Q: The target is a helix-turn-helix domain-containing protein from Aeromonas: MKEETTMSDEEIYFPNEVIWLQFEQGLSLLAAWRGNRGLSQAELADRLGISLGELVVMEQPDYQLTRQQLALLAEALNIQHEHLTD

The starting binder is a nanobody, numbered sequentially along its chain: AVQLQASGGGFVQPGGSLRLSCAASGFTSSIENAGWFRQAPGKEREFVSYIQWSRPFTYYEDSVKGRFTISRDNSKNTVYLQMNSLRAEDTATYYCAARALRYSEVGSIYEVYWGQGTQVTVSS

Here is the predicted structure of the unmutated complex.
Amino acid sequence: MKEETTMSDEEIYFPNEVIWLQFEQGLSLLAAWRGNRGLSQAELADRLGISLGELVVMEQPDYQLTRQQLALLAEALNIQHEHLTD
Amino acid sequence: AVQLQASGGGFVQPGGSLRLSCAASGFTSSIENAGWFRQAPGKEREFVSYIQWSRPFTYYEDSVKGRFTISRDNSKNTVYLQMNSLRAEDTATYYCAARALRYSEVGSIYEVYWGQGTQVTVSS
């Protein structure tokens, strides 16, 4: 990653609610975005075609999303990959 | 005990500079990211900037872009905020916060810690 990404204006916008959910409630970035989008875990799991239990695991703080999962989540949440890799 | 100690605030004229420090101690788990927030009297606490601990990623609230720079020194477990071109509207108590990853019986969780804050006053 170029140092420019750390020193230049970010093209990626994080709504304040996403940041607050992470710092006020300790949510993972994925869980914070889902909350910002107003989706229950069941609703998002449904959009992804996965079980609720699978989504609960994906929302754990140390879970490493695969590239395929990132792509599906970006589409389901109407965000970019970079919004989920901070 | 886990502590975040914010320091470096003070009085400065418009256009001046200050450098804030947030020293983290007592952590037994890995810090994942840290940030600066601020709260002016009568207003809600607002986000200022944050930085990831292990990747070169930073993010800034629009009103401070180009004027403030967040950085870290992992060897000292310290986060900095260099504030340049200060304006009266930057007057606030500045708080640092950090998120650390902990493992529990129910899986991983983020623990979030807040410093007490340091006052920045920009006035002619």

A: All structures and outcomes here are predicted, and none comes from a measurement.

Q: Does replacing the binder's Gln52 with Lys strengthen binding?

A: Yes, predicted binding is much stronger, and this variant becomes the current lead. Glutamine touches target Asp86 and hydrogen-bonds to its backbone. Lysine forms a salt bridge with that residue, so pairing opposite charges probably explains the gain.

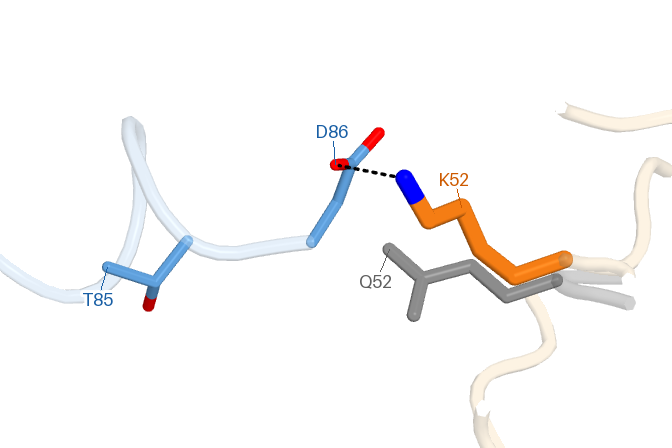
Gln52 to Lys beside target Thr85 and Asp86, with the old side chain gray, the new one orange and target residues blue. Only one of the repeated predictions is pictured each time, with dashes for its possible hydrogen bonds; the text goes by what most predictions agree on, which may be fewer bonds.

Q: With Tyr59 to Met and Ser108 to Trp, would the binder hold on more firmly?

A: No, less firmly in the prediction. Met59 still touches target Tyr13, Phe14 and Ile19 but lacks tyrosine's hydrogen bond to the Phe14 backbone. Position 108 trades contacts with target Gln60 and Pro61 for packing against Asp62. Either replacement could be responsible.

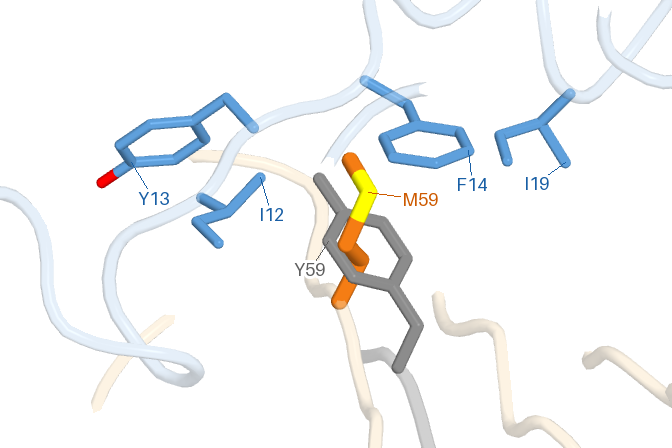
Tyr59 to Met beside target Tyr13, Phe14 and Ile19.

Q: How does Phe57 to Ser change affinity?

A: It lowers predicted affinity. The ring rests against target Phe14 and Asp86, whereas the small serine hardly reaches Asp86. Binder Tyr59 also loses contacts, suggesting that Phe57 helps hold its neighbor in place.

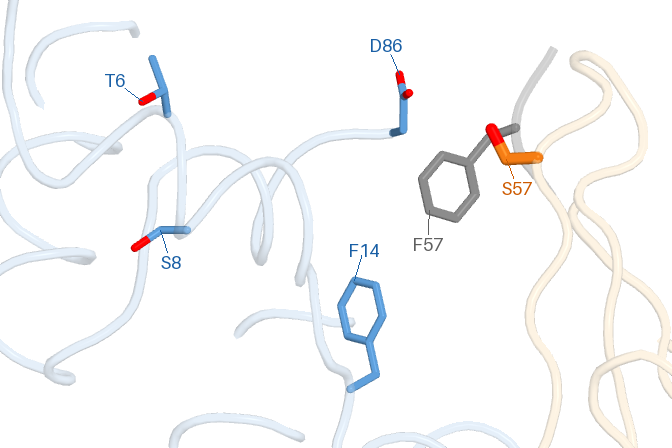
Phe57 to Ser near target Phe14 and Asp86.

Q: Would Tyr59 to Trp make binding worse or better?

A: Worse, as modelled. Tryptophan keeps tyrosine's contacts and adds target Ile12, but binder Tyr50 and Phe57 lose their hold on target Asp86. The larger ring may shift the surrounding interface.

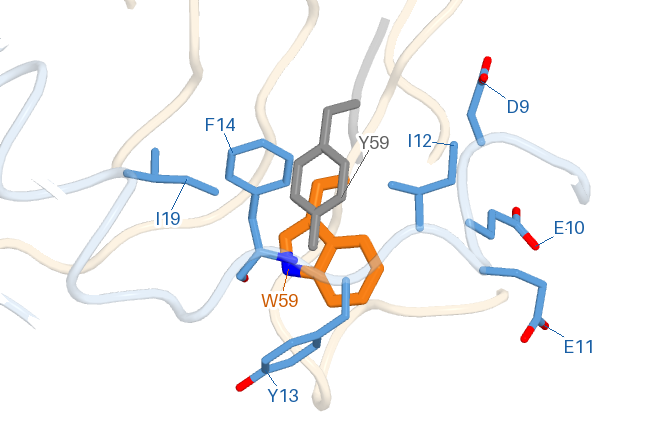
Tyr59 to Trp beside target Ile12, Tyr13, Phe14 and Ile19.

Q: Do Asn33 to Ile and Arg55 to Glu together strengthen binding?

A: Yes, predicted binding strengthens, and both enter the current lead. Asn33 only grazes target Phe23, while isoleucine packs against Gln22 and Phe23. Glu55 gives up arginine's hydrogen bonds to the target backbone at Thr85 and Asp86. The new nonpolar packing may outweigh that loss, though this variant cannot separate the replacements.

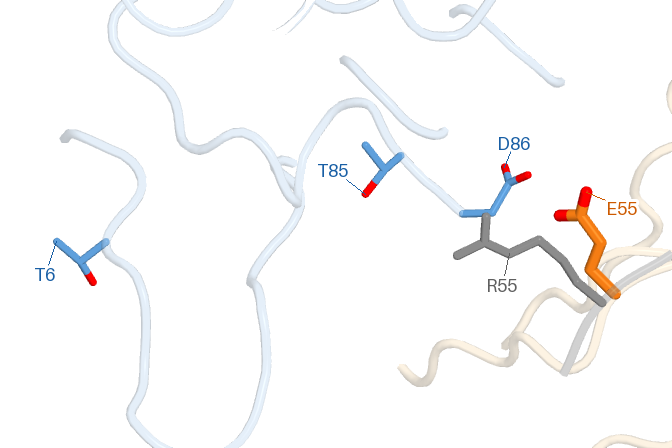
Arg55 to Glu near target Thr6, Thr85 and Asp86.

Q: Would Ile33 to Tyr give a firmer hold?

A: No, the computed hold is far weaker. Tyrosine keeps target Phe23 and hydrogen-bonds to Asp86, but leaves Gln22, and binder Trp114 loses its hydrogen bond to the Phe23 backbone. A compact nonpolar side chain seems to fit better here.

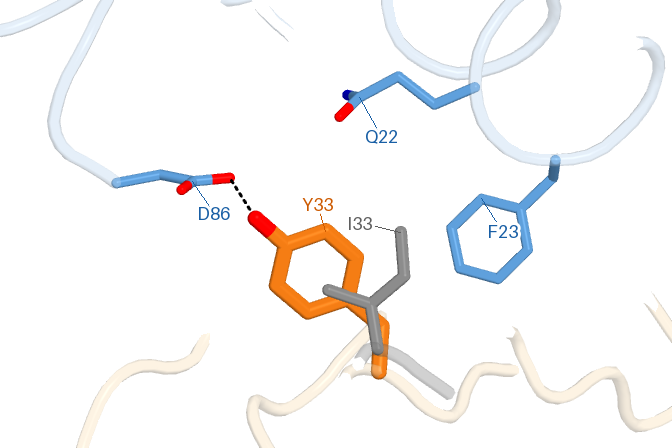
Ile33 to Tyr among target Gln22, Phe23 and Asp86.

Q: What does Lys52 to Leu do to affinity?

A: It lowers predicted affinity. Leucine touches target Asp86 but cannot form lysine's salt bridge, which again points to charge.

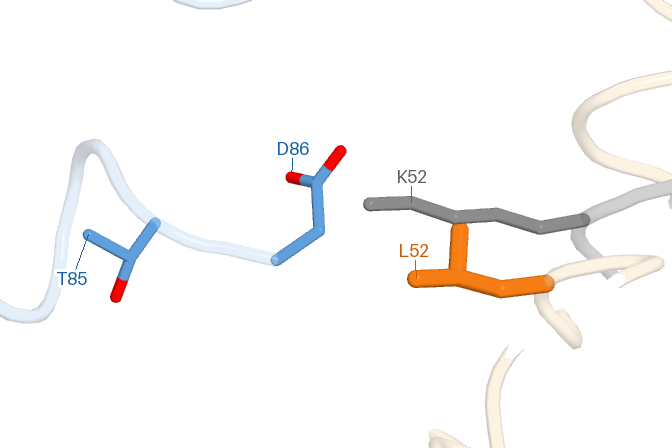
Lys52 to Leu beside target Thr85 and Asp86.

Q: Would the binder be worse or better with Tyr59 to Lys?

A: Far worse, by prediction. Lysine retains contact with target Phe14 but loses Tyr13, Ile19 and the backbone hydrogen bond. A flexible, charged chain is probably a poor substitute for a ring on this largely nonpolar patch.

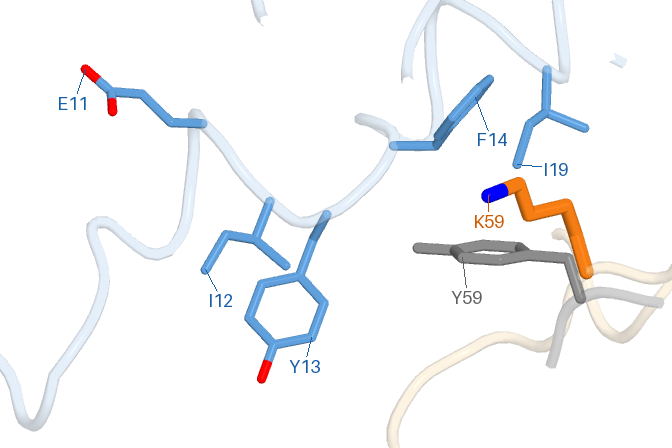
Tyr59 to Lys near target Tyr13, Phe14 and Ile19.

Q: Do Tyr50 to Asn and Ser108 to Lys strengthen binding?

A: No, predicted binding gets much weaker. In the current lead, Tyr50 lies against target Ile19 and Phe23, and Ser108 against Pro61. The variant cannot be placed reliably on the target, so its contacts offer no explanation.

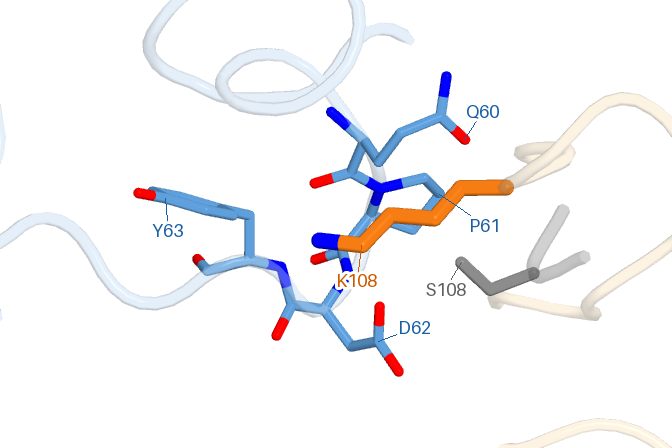
Ser108 to Lys, overlaid on the current lead's pose, near target Gln60, Pro61 and Asp62.

Q: With Arg99 to Lys, would the binder grip more firmly?

A: Yes, more firmly as modelled, and Lys99 joins the current lead. It keeps arginine's hydrogen bonds to target Gln22 and the Leu27 backbone and adds packing against Gln22. Binder Tyr50, Lys52 and Phe57 also gain contacts with target Asp86, so the slimmer side chain may let the interface settle.

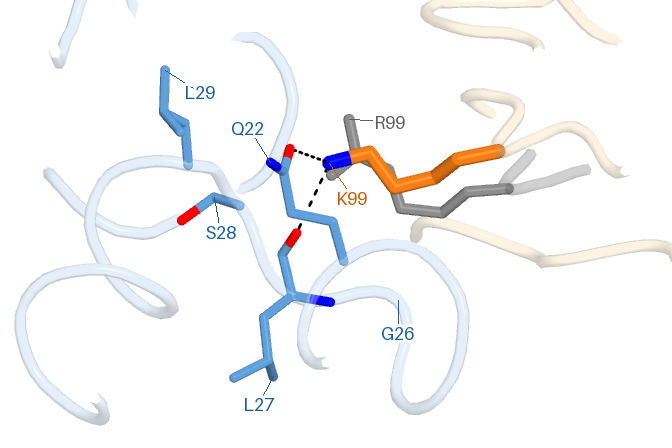
Arg99 to Lys beside target Gln22, Gly26 and Leu27.

Q: How do Tyr59 to Met and Ile109 to Lys change affinity?

A: Predicted affinity falls sharply. Met59 loses target Ile19 and the hydrogen bond to the Phe14 backbone, while position 109 only skims target Pro61 either way. That makes Met59 the likelier cause, although Lys109 may contribute.

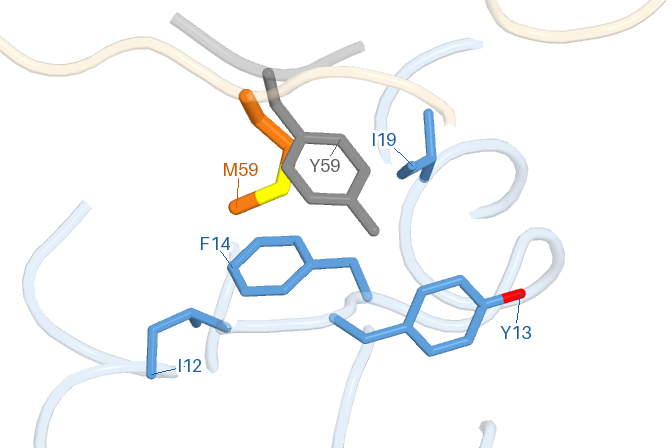
Tyr59 to Met near target Ile12, Tyr13, Phe14 and Ile19.

Q: Would Lys52 to Tyr make binding worse or better?

A: Far worse, in the prediction. Tyrosine touches and hydrogen-bonds to target Asp86, but the salt bridge disappears, as does binder Tyr50's bond to that residue. A neutral hydrogen-bond donor apparently cannot stand in for the charge.

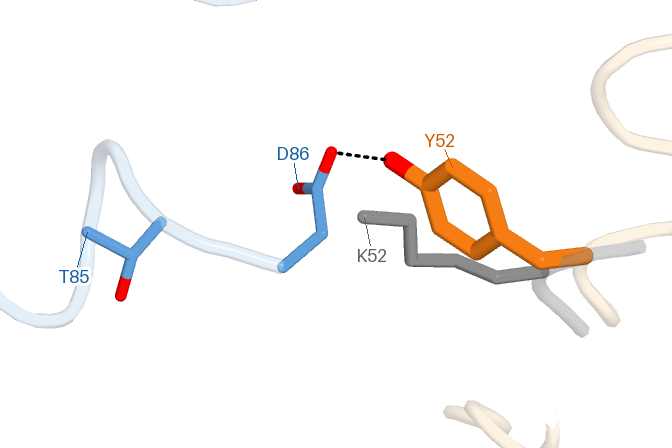
Lys52 to Tyr beside target Thr85 and Asp86.

Q: Does Tyr110 to Phe strengthen binding?

A: No, predicted binding stays about the same, and the current lead keeps Tyr110. Both rings cover target Gly26, Leu27, Ser28 and Pro61, so the hydroxyl seems to add little.

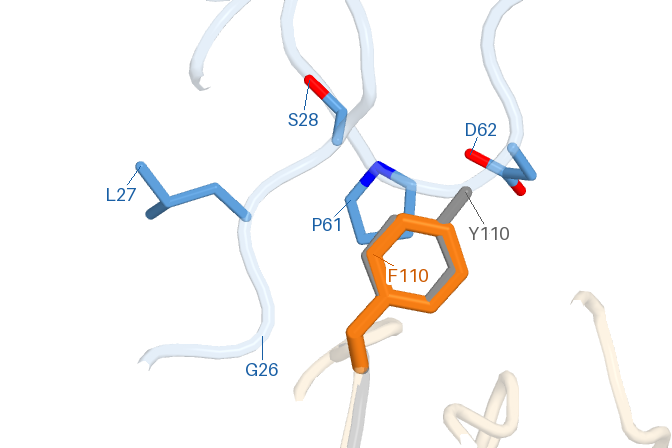
Tyr110 to Phe against target Gly26, Leu27, Ser28 and Pro61.

Q: Would Lys99 to Trp make the binder hold more firmly?

A: No, it is expected to hold far less firmly. No dependable binding arrangement emerges, so the new contacts are unknown. A bulky ring may not fit where lysine bonds to target Gln22 and Leu27.

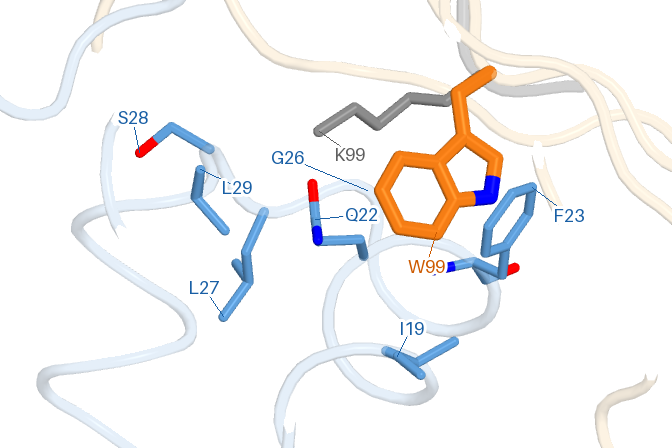
Lys99 to Trp, overlaid on the current lead's pose, near target Gln22, Phe23, Gly26 and Leu27.

Q: How does Ile33 to Asn affect affinity?

A: It greatly lowers computed affinity. Packing against target Gln22 and Phe23 nearly vanishes, and binder Trp114 loses its bond to the Phe23 backbone. This reversal isolates Ile33 from Glu55 and shows that the isoleucine matters in its own right.

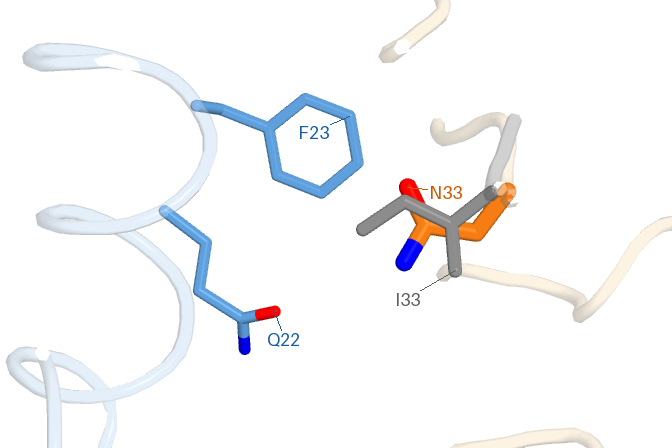
Ile33 to Asn beside target Gln22 and Phe23.

Q: Would Phe57 to Ile with Ala98 to Gly be worse or better for binding?

A: Far worse, as predicted. Ile57 loses the ring's contacts with target Phe14 and Asp86, and binder Tyr59 loosens, as it does with Ser57. Position 98 scarcely meets target Phe23 either way, but glycine could make the loop more flexible, so the blame may be shared.

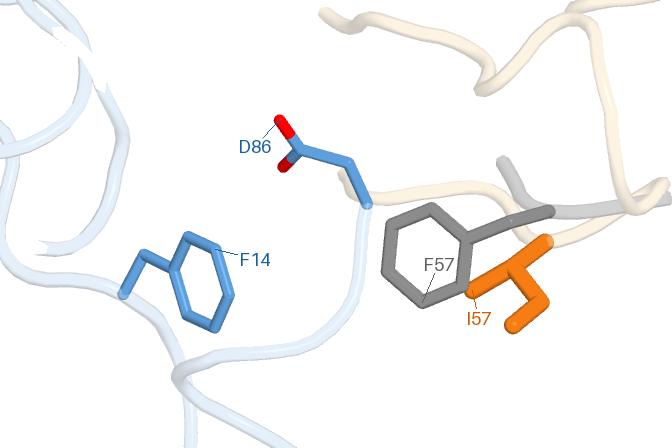
Phe57 to Ile near target Phe14 and Asp86.

Q: Does Lys52 to Arg strengthen binding?

A: No, modelled binding is about the same, so Lys52 stays. Arginine hydrogen-bonds to the target backbone at Thr85 and Asp86. It shows no salt bridge, but those bonds and a positive charge near Asp86 may compensate.

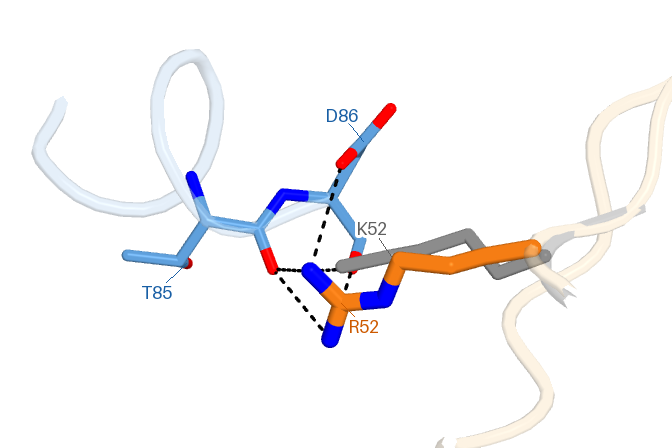
Lys52 to Arg beside target Thr85 and Asp86.

Q: With Leu101 to Trp, would the hold be firmer?

A: Yes, the predicted hold is firmer, and Trp101 enters the current lead. Both side chains rest on target Pro61 and Asp62, so the contacts alone do not explain the gain. The broad indole ring may cover the proline more fully.

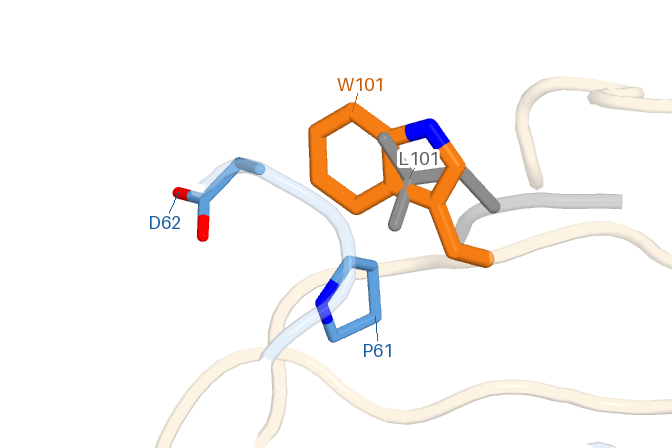
Leu101 to Trp against target Pro61 and Asp62.

Q: Which design is best overall?

A: The one combining Asn33 to Ile, Gln52 to Lys, Arg55 to Glu, Arg99 to Lys and Leu101 to Trp. It is predicted to bind far better than the start, with a confidently modelled interface.

Its sequence is: AVQLQASGGGFVQPGGSLRLSCAASGFTSSIEIAGWFRQAPGKEREFVSYIKWSEPFTYYEDSVKGRFTISRDNSKNTVYLQMNSLRAEDTATYYCAAKAWRYSEVGSIYEVYWGQGTQVTVSS

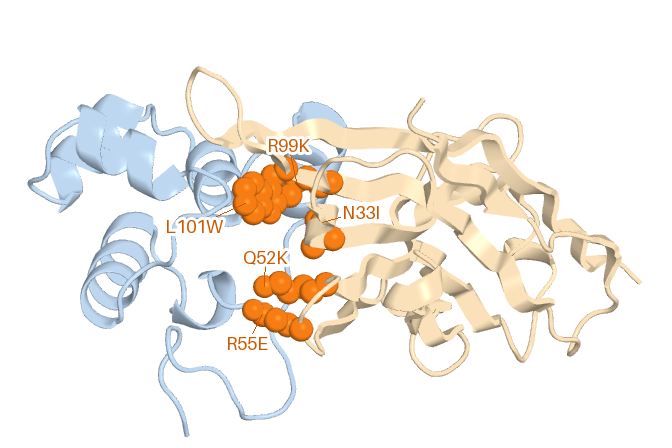
The final complex, with the target pale blue, the binder pale orange and side chains that differ from the start as orange spheres.

Q: What does this target want from a binder?

A: The predictions favor a positive charge at binder position 52, lysine or arginine, facing target Asp86. They favor Phe57 and Tyr59 around target Phe14, where tyrosine supplies both packing and a backbone hydrogen bond. Against the target helix bearing Gln22 and Phe23, they prefer compact, nonpolar Ile33 and slender Lys99. Binder Phe37, Phe47, Tyr50 and Trp114 also line that helix, though none is varied alone. Around target Pro61, they favor tryptophan at 101 and accept tyrosine or phenylalanine at 110.

They argue against neutral residues at 52, losing the ring at 57, methionine, lysine or tryptophan at 59, asparagine or tyrosine at 33, and tryptophan at 99. Replacements at 50, 98, 108 and 109 appear only in unfavorable pairs, so their individual effects remain open, as does that of Glu55.